Nanobody variants against large ribosomal subunit protein bL21

Target, large ribosomal subunit protein bL21: MYAVVRSGTRSYRVEEGATITVDRRAGDAGETVILDQVLLFADGVRVRAGTPFVTDAIVTAQIVGHGRGPKIRVFKYKNKTRSRKTRGHRQDETTLRITKIEA

Starting nanobody (VHH), numbered sequentially along the chain: EVQLVESGGGLVKPGGSLRLSCAASGFTGTIYLMAWFRQAPGKEREFVSAIFLGGKPIYADSVKGRFTISRDNAKNSLYLQMNSLRAEDTAVYYCAALIEFPDGRWGIYWGQGTLVTVSS

A model of the two together, with the target as the first chain:
């Protein structure tokens, strides 16, 4: 059983228990988030596809953490300054664990 | 850019047959799943049949025994043999492909559809 979900500008094939890394989302580690932009659901018996989203399909995930943030670079390597203050184009990311797929 | 092009639709009498084709092009990657969906006027798009990379087919209950899906991985092509057609099979038939790209991301792509009309 799997779904294809959109988060930000990209889409991901997910199964329950999988980990994906998406564009940064608000929230603290351990927090539950809903991925409701489900493009496709497949359970080995049928395939449901949305126009654009599968109605009543919900993917539940838990925030594992955030990465590529400046916190290590700001602390340890700030004195070797190069474009760390380039905002808007930094690829901040959030790691999610998929806990439940309902369709 | 990924393109899916369906063909083979047309007008056919009840009990007749048609064969639909879909060709996928314009990408580097692996097609994990190809599928047929259909949409009748005033209805939502519904699943018809899918075939996975390993060749395992699945069918909606309404078409089992009448439709046969197949794919040619060398040509990135998908086929649907439709036999014993009924008026309720009238719809626009859409090809879909689930593609894994070399960078590990996934995408779903749709064709523009081909019309099948089953009418006396």
């Amino acid at each position: 059983m799997y779904a294809v979900v959109r988060s930000g500008t990209r889409s991901y094939r997910v199964e329950e228990g999988a980990t994906i890394t998406v564009d940064r989302r608000a929230g603290d580690a351990g927090e539950t988030v809903i991925l409701d932009q489900v493009l496709l659901f497949a359970d080995g018996v049928r395939v449901r596809a949305g126009t654009p989203f599968v109605t009543d399909a919900i993917v539940t995930a838990q925030i594992v953490g955030h990465g590529r943030g400046p916190k290590i670079r700001v602390f340890k390597y700030k004195n070797k300054t190069r474009s760390r203050k380039t905002r808007g184009h930094r690829q901040d990311e959030t790691t999610l664990r998929i806990t439940k797929i309902e369709a | 850019e990924v393109q899916l092009v369906e063909s083979g639709g047309g007008l056919v009498k009840p009990g007749g047959s048609l064969r639909l084709s879909c060709a996928a092009s314009g990408f580097t990657g692996t097609i994990y799943l190809m599928a047929w969906f259909r949409q009748a006027p005033g209805k939502e798009r519904e699943f018809v049949s899918a075939i996975f990379l390993g060749g395992k087919p699945i069918y909606a209950d309404s078409v089992k025994g009448r439709f046969t899906i197949s794919r040619d991985n060398a040509k990135n092509s998908l086929y649907l043999q439709m036999n014993s057609l009924r008026a309720e099979d009238t719809a626009v038939y859409y090809c879909a492909a689930l593609i894994e790209f070399p960078d590990g991301r996934w995408g779903i792509y749709w064709g523009q559809g081909t019309l099948v009309t089953v009418s006396s």

All structures and binding changes here are computational predictions, not experimental observations.

Round 1 puts alanine in place of Ile108 in the binder's CDR3, and the edit is computed to be unfavorable. It trims a branched hydrophobic side chain to a methyl group. Neither design docks reliably, so contacts cannot explain the loss. The starting design remains the baseline.

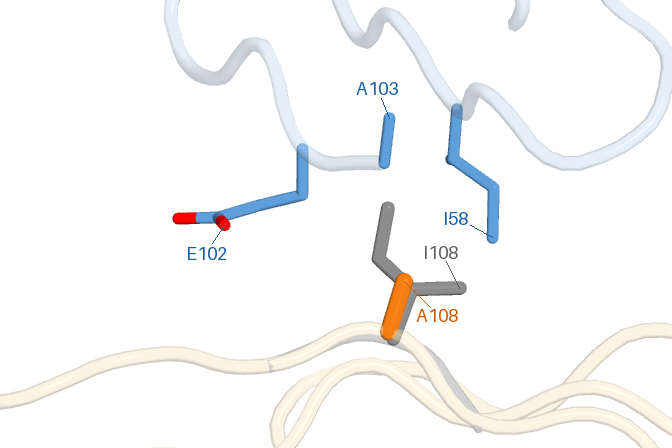
Alanine (new side chain, orange) in place of Ile108 (old side chain, gray), with the old binder laid onto the new pose and target Ile58, Glu102 and Ala103 in blue. These views use one predicted model apiece and draw its polar contacts as dashes; the text goes by what most predictions agree on, which may be fewer bonds.

With threonine in place of Ile58 in the binder's CDR2, the modelled interface deteriorates in round 2. Threonine keeps the branching but is smaller and more polar. Placement on the target is again uncertain for both designs, leaving the cause open.

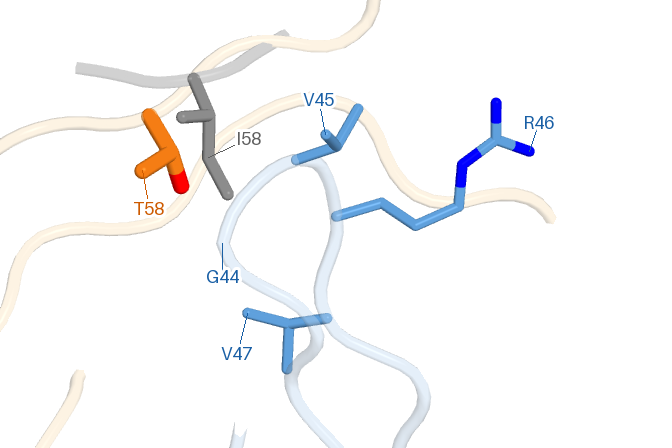
Threonine in place of binder Ile58, with target Gly44, Val45, Arg46 and Val47.

Round 3 tries tyrosine in place of Trp106 in CDR3, and the modelled interface improves. The binder now takes up a well-defined position, with Tyr106 lying against target Arg13. Aromatic rings pair well with arginine, but tryptophan can do this too, and without a reliable earlier pose the source of the gain is unclear. Tyr106 joins the baseline.

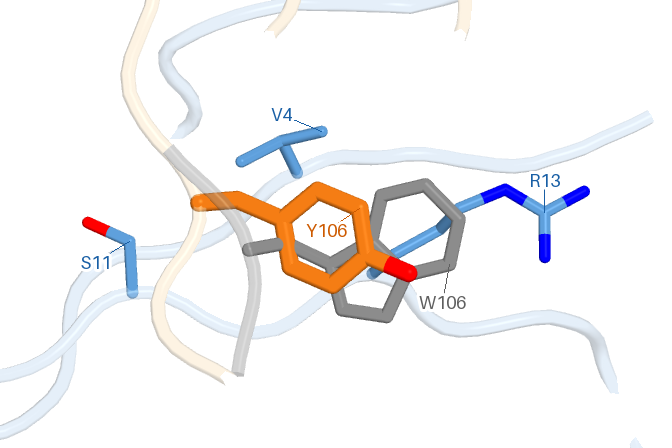
Tyrosine in place of Trp106, with target Val4, Ser11 and Arg13.

In round 4, asparagine in place of the binder's Tyr106 is computed to be unfavorable. The ring that rests against target Arg13 is gone, and the docking becomes uncertain. A short amide probably offers too little surface to cover that long side chain.

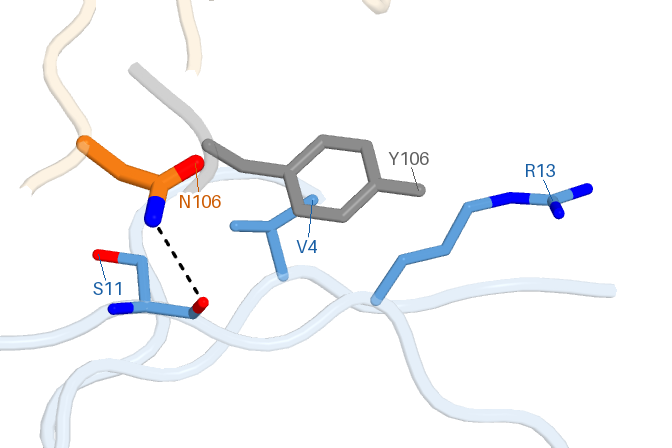
Asparagine in place of Tyr106, with target Val4, Ser11 and Arg13.

Round 5 puts methionine in place of Ala50 in CDR2, and the modelled interface deteriorates sharply. The alanine only grazes target Val47, and the methionine variant cannot be placed reliably. A light contact need not mean spare room: the longer side chain may crowd the target or neighboring binder residues.

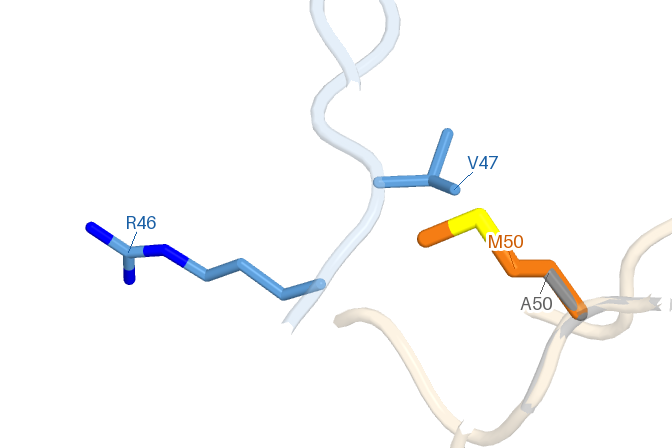
Methionine in place of Ala50, laid onto the earlier design's pose, with target Arg46 and Val47.

Glutamate in place of the binder's Tyr106, in round 6, is computed to be strongly unfavorable. An acid could in principle pair with target Arg13, which the tyrosine touches, yet the binder loses its defined position. Opposite charge appears to be a poor substitute for a broad ring here.

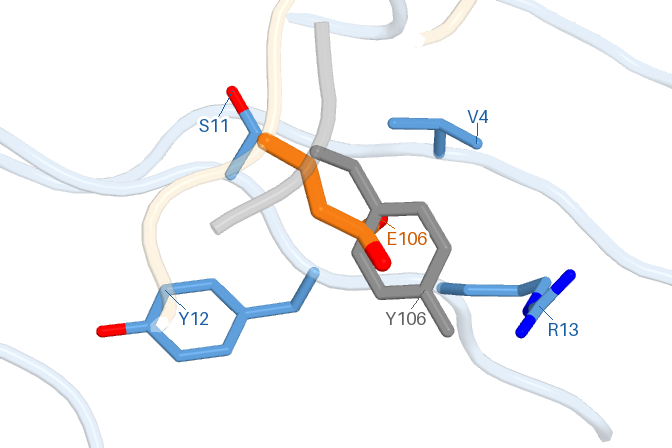
Glutamate in place of Tyr106, with target Val4, Ser11, Tyr12 and Arg13.

Round 7 tests lysine in place of Ala50 in CDR2, an edit computed to be highly unfavorable. The faint contact with target Val47 gives way to an uncertain pose. Since neutral methionine also fares badly, length is the likely shared problem, and a charge beside valine may add to it.

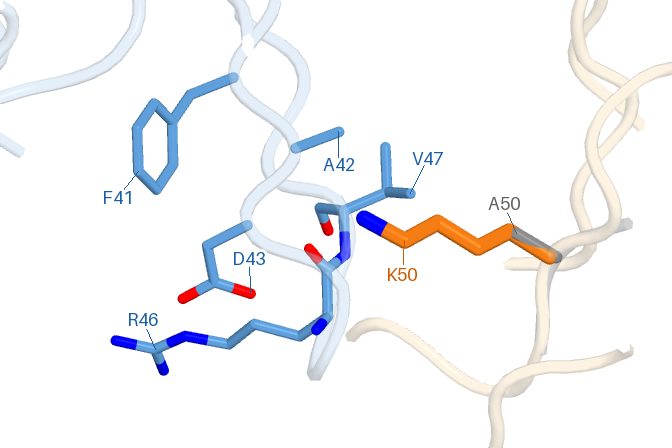
Lysine in place of Ala50, laid onto the earlier design's pose, with target Phe41, Ala42, Asp43, Arg46 and Val47.

With histidine in place of the binder's Tyr106 in round 8, the modelled interface deteriorates. No dependable pose remains to show a contact with target Arg13. Histidine is aromatic, but its smaller, more polar ring seems insufficient. The baseline keeps tyrosine.

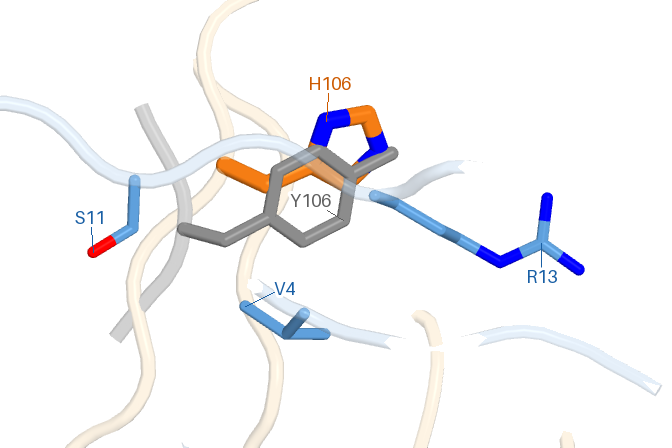
Histidine in place of Tyr106, with target Val4, Ser11 and Arg13.

Round 9 puts aspartate in place of Arg105 in CDR3, and the modelled interface improves greatly. The old arginine lies against target Arg10, bringing like charges together. Aspartate instead accepts a hydrogen bond from the backbone of target Ser11, and it plausibly relieves the repulsion as well.

The surrounding contacts also shift. Binder Tyr106 gains contact with target Val4 and Ser11, and binder Leu98 exchanges target Tyr2 for Leu40. Packing is lost between binder Arg45 and target Thr51, and between binder Ile58 and target Val45. Asp105 is carried forward.

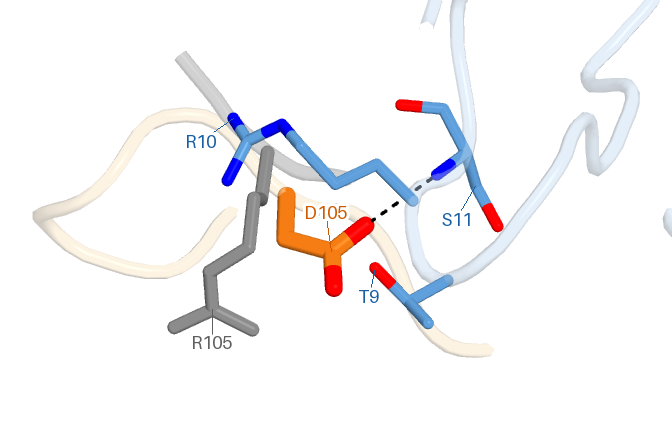
Aspartate in place of Arg105, with target Thr9, Arg10 and Ser11.

In round 10, lysine in place of the binder's Asp105 is computed to be strongly unfavorable. Lysine's side chain cannot accept the hydrogen bond from target Ser11, and the docking is no longer reliable. The result fits the idea that positive charge is unwelcome beside target Arg10.

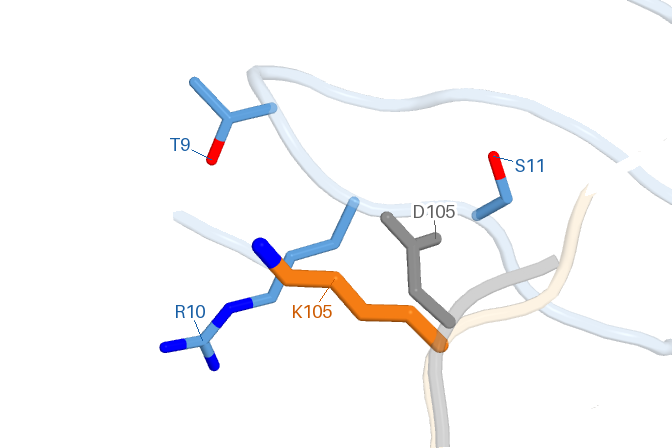
Lysine in place of Asp105, with target Thr9, Arg10 and Ser11.

Round 11 tries valine in place of Leu98 in CDR3, and the modelled interface deteriorates. Leucine touches target Val4 and Leu40, whereas valine keeps only Leu40. Both are hydrophobic, so leucine's extra reach is probably what lets it bridge these strand residues. Leu98 stays.

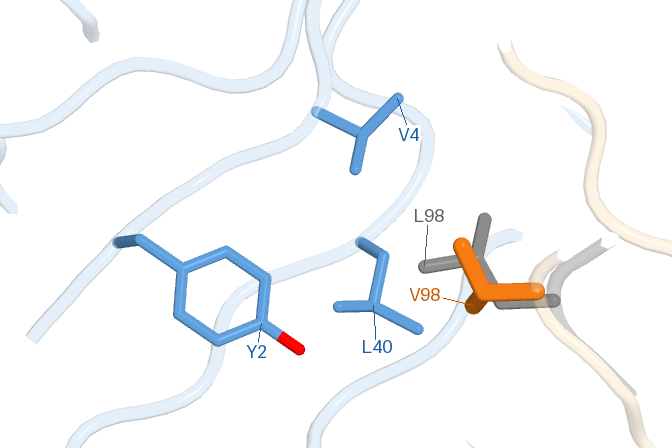
Valine in place of Leu98, with target Tyr2, Val4 and Leu40.

Isoleucine in place of Tyr59 in CDR2 leaves the modelled interface about as good as before in round 12. The tyrosine merely brushes target Val45, and isoleucine makes no lasting contact. Next door, binder Ile58 shifts from target Arg46 to Val45. Position 59 looks peripheral, and the edit is not kept.

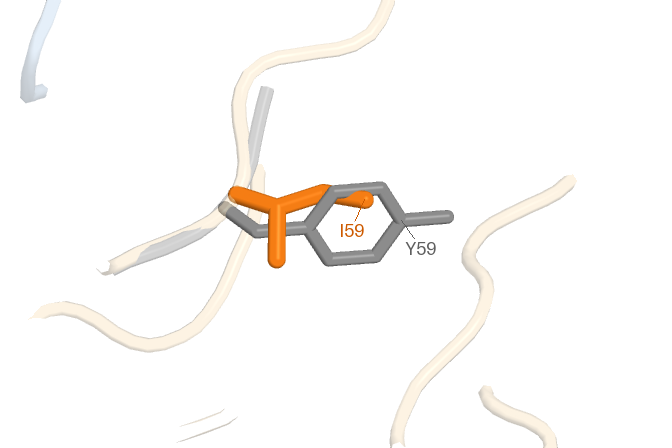
Isoleucine in place of Tyr59, with no target residue near enough to be drawn.

Round 13 puts leucine in place of the binder's Asp105, and the modelled interface deteriorates markedly. Leucine rests against target Arg10 but gives up the hydrogen bond to target Ser11. A backbone hydrogen bond from binder Asp103 to target Arg10 disappears too. Avoiding positive charge is apparently not enough, and aspartate's polar contact may help hold this stretch of CDR3 against the target.

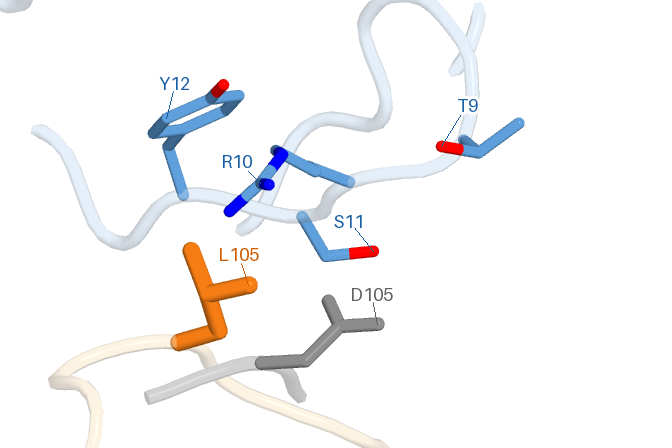
Leucine in place of Asp105, with target Thr9, Arg10, Ser11 and Tyr12.

In round 14, tyrosine in place of Leu33 in CDR1 is computed to be very unfavorable. Leucine makes a hydrophobic contact with target Val47, while the tyrosine variant has no trustworthy pose. The longer, rigid ring may not fit, much as larger side chains fare poorly at binder position 50 beside the same valine.

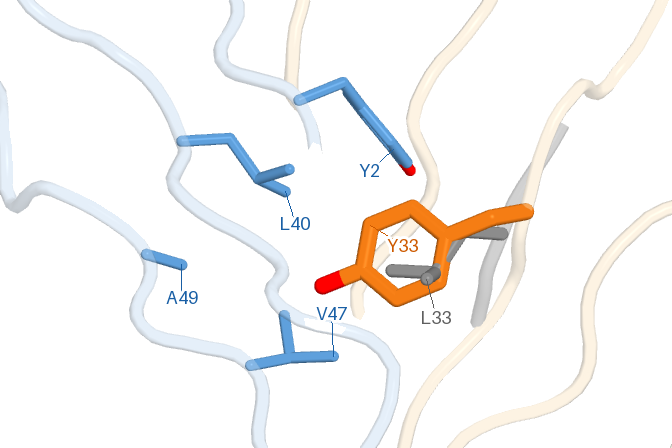
Tyrosine in place of Leu33, with target Tyr2, Leu40, Val47 and Ala49.

Round 15 tests serine in place of the binder's Tyr106, and the edit is computed to be unfavorable. Tyrosine covers target Val4, Ser11 and Arg13 and hydrogen-bonds to that arginine. Serine leaves only a backbone-to-backbone hydrogen bond with target Ser11.

Elsewhere, binder Leu33 meets target Leu40, binder Phe52 meets target Ala42, and binder Glu100 forms a salt bridge with target Arg13. However, binder Leu98 and Ile108 lose target Leu40 and Ala49, respectively, and binder Trp110 loses its hydrogen bond to the backbone of target Gly50. The new contacts seem not to repay these losses.

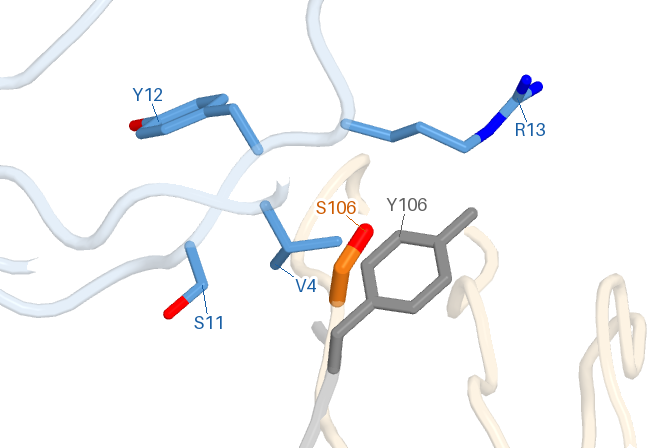
Serine in place of Tyr106, with target Val4, Ser11, Tyr12 and Arg13.

With leucine in place of Ile108 in CDR3, the modelled interface improves in round 16. Isoleucine touches target Ala49, and leucine extends that contact to Gly50. The two are the same size, but leucine branches farther from the backbone, which probably suits the shallow surface of these small target residues. Leu108 enters the baseline.

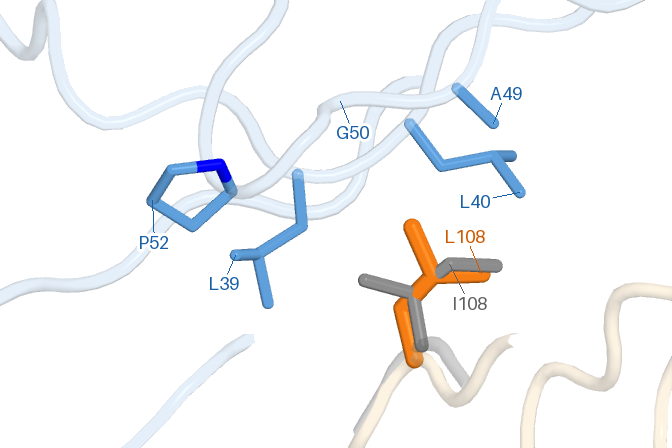
Leucine in place of Ile108, with target Leu39, Leu40, Ala49, Gly50 and Pro52.

Round 17 puts glutamate in place of Tyr32 in CDR1, and the edit is computed to be favorable. The tyrosine contacts target Tyr2 and Arg13 and hydrogen-bonds to the latter. Glutamate has no persistent target contact, and binder Tyr106 also loses its hydrogen bond to target Arg13. The contacts do not explain the gain, though longer-range attraction to the target's arginines is one possibility. Glu32 is carried forward.

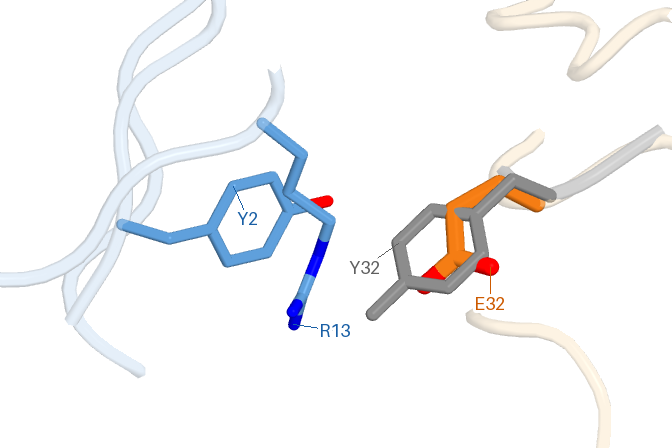
Glutamate in place of Tyr32, with target Tyr2 and Arg13.

In round 18, with tyrosine in place of the binder's Leu108, the modelled interface deteriorates severely. The ring keeps contact with target Ala49 but not Gly50. Binder Leu98 loses target Leu40, binder Tyr106 loses target Val4, and binder Ile58 moves from target Arg46 to Val45. Such scattered changes suggest that the added bulk disturbs how the whole binder sits.

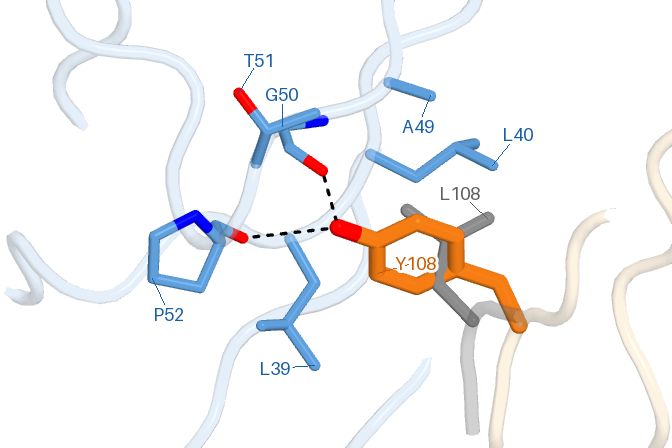
Tyrosine in place of Leu108, with target Leu39, Leu40, Ala49, Gly50, Thr51 and Pro52.

Round 19 tries tryptophan in place of the binder's Tyr106, and the edit is computed to be roughly neutral. Either ring covers target Val4, Ser11, Tyr12 and Arg13, and with tryptophan, binder Leu98 also reaches target Tyr2. Tyrosine's advantage in round 3 thus seems to depend on the surrounding sequence, which has since changed. The baseline retains Tyr106.

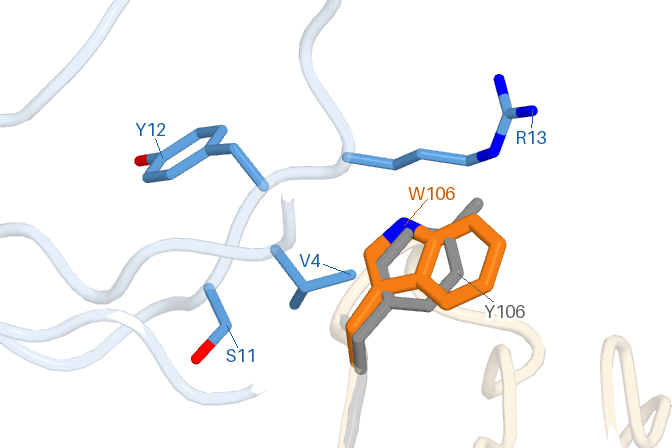
Tryptophan in place of Tyr106, with target Val4, Ser11, Tyr12 and Arg13.

The best design overall is the baseline from round 17, carrying Glu32, Asp105, Tyr106 and Leu108. Its modelled interface is much improved over the start and is predicted with confidence.

Final nanobody: EVQLVESGGGLVKPGGSLRLSCAASGFTGTIELMAWFRQAPGKEREFVSAIFLGGKPIYADSVKGRFTISRDNAKNSLYLQMNSLRAEDTAVYYCAALIEFPDGDYGLYWGQGTLVTVSS

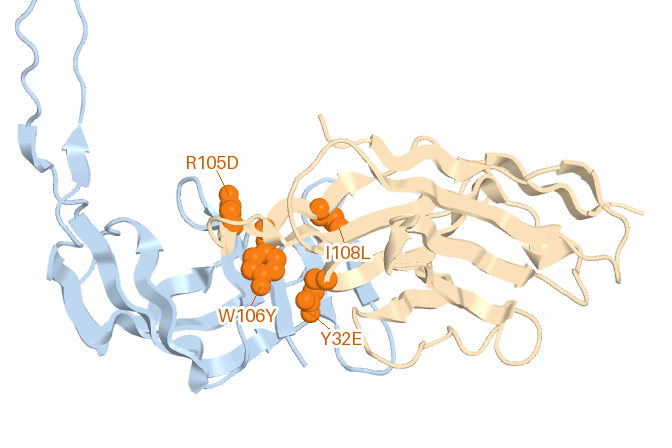
The whole final complex, with the target pale blue, the binder pale orange and the side chains that differ from the start as orange spheres.

The predictions favor a binder whose CDR3 meets the target's Arg10 to Arg13 stretch with acidic and aromatic side chains. At binder position 105 they favor aspartate, which hydrogen-bonds to the backbone of target Ser11, over arginine, lysine or leucine. Nearby, binder Asp103 forms a salt bridge with target Arg10. Position 106 calls for a large ring, tyrosine or, in the final setting, tryptophan, over histidine, asparagine, serine or glutamate. In CDR1, glutamate is preferred to tyrosine at 32, for reasons that remain uncertain.

On the target's hydrophobic surface, the predictions favor leucine at binder position 98 against target Val4 and Leu40, at 108 against target Ala49 and Gly50, and at 33 against target Val47, with a small alanine at binder position 50. Binder Ile58, beside target Gly44 and Arg46, is preferred to threonine in the starting design. The binder's Phe37, Arg45, Phe47, Phe52 and Trp110 complete the predicted interface, though no round varies them. The edits to avoid on this surface are shortening 98, placing long side chains at 50, and putting a bulky tyrosine at 33 or 108.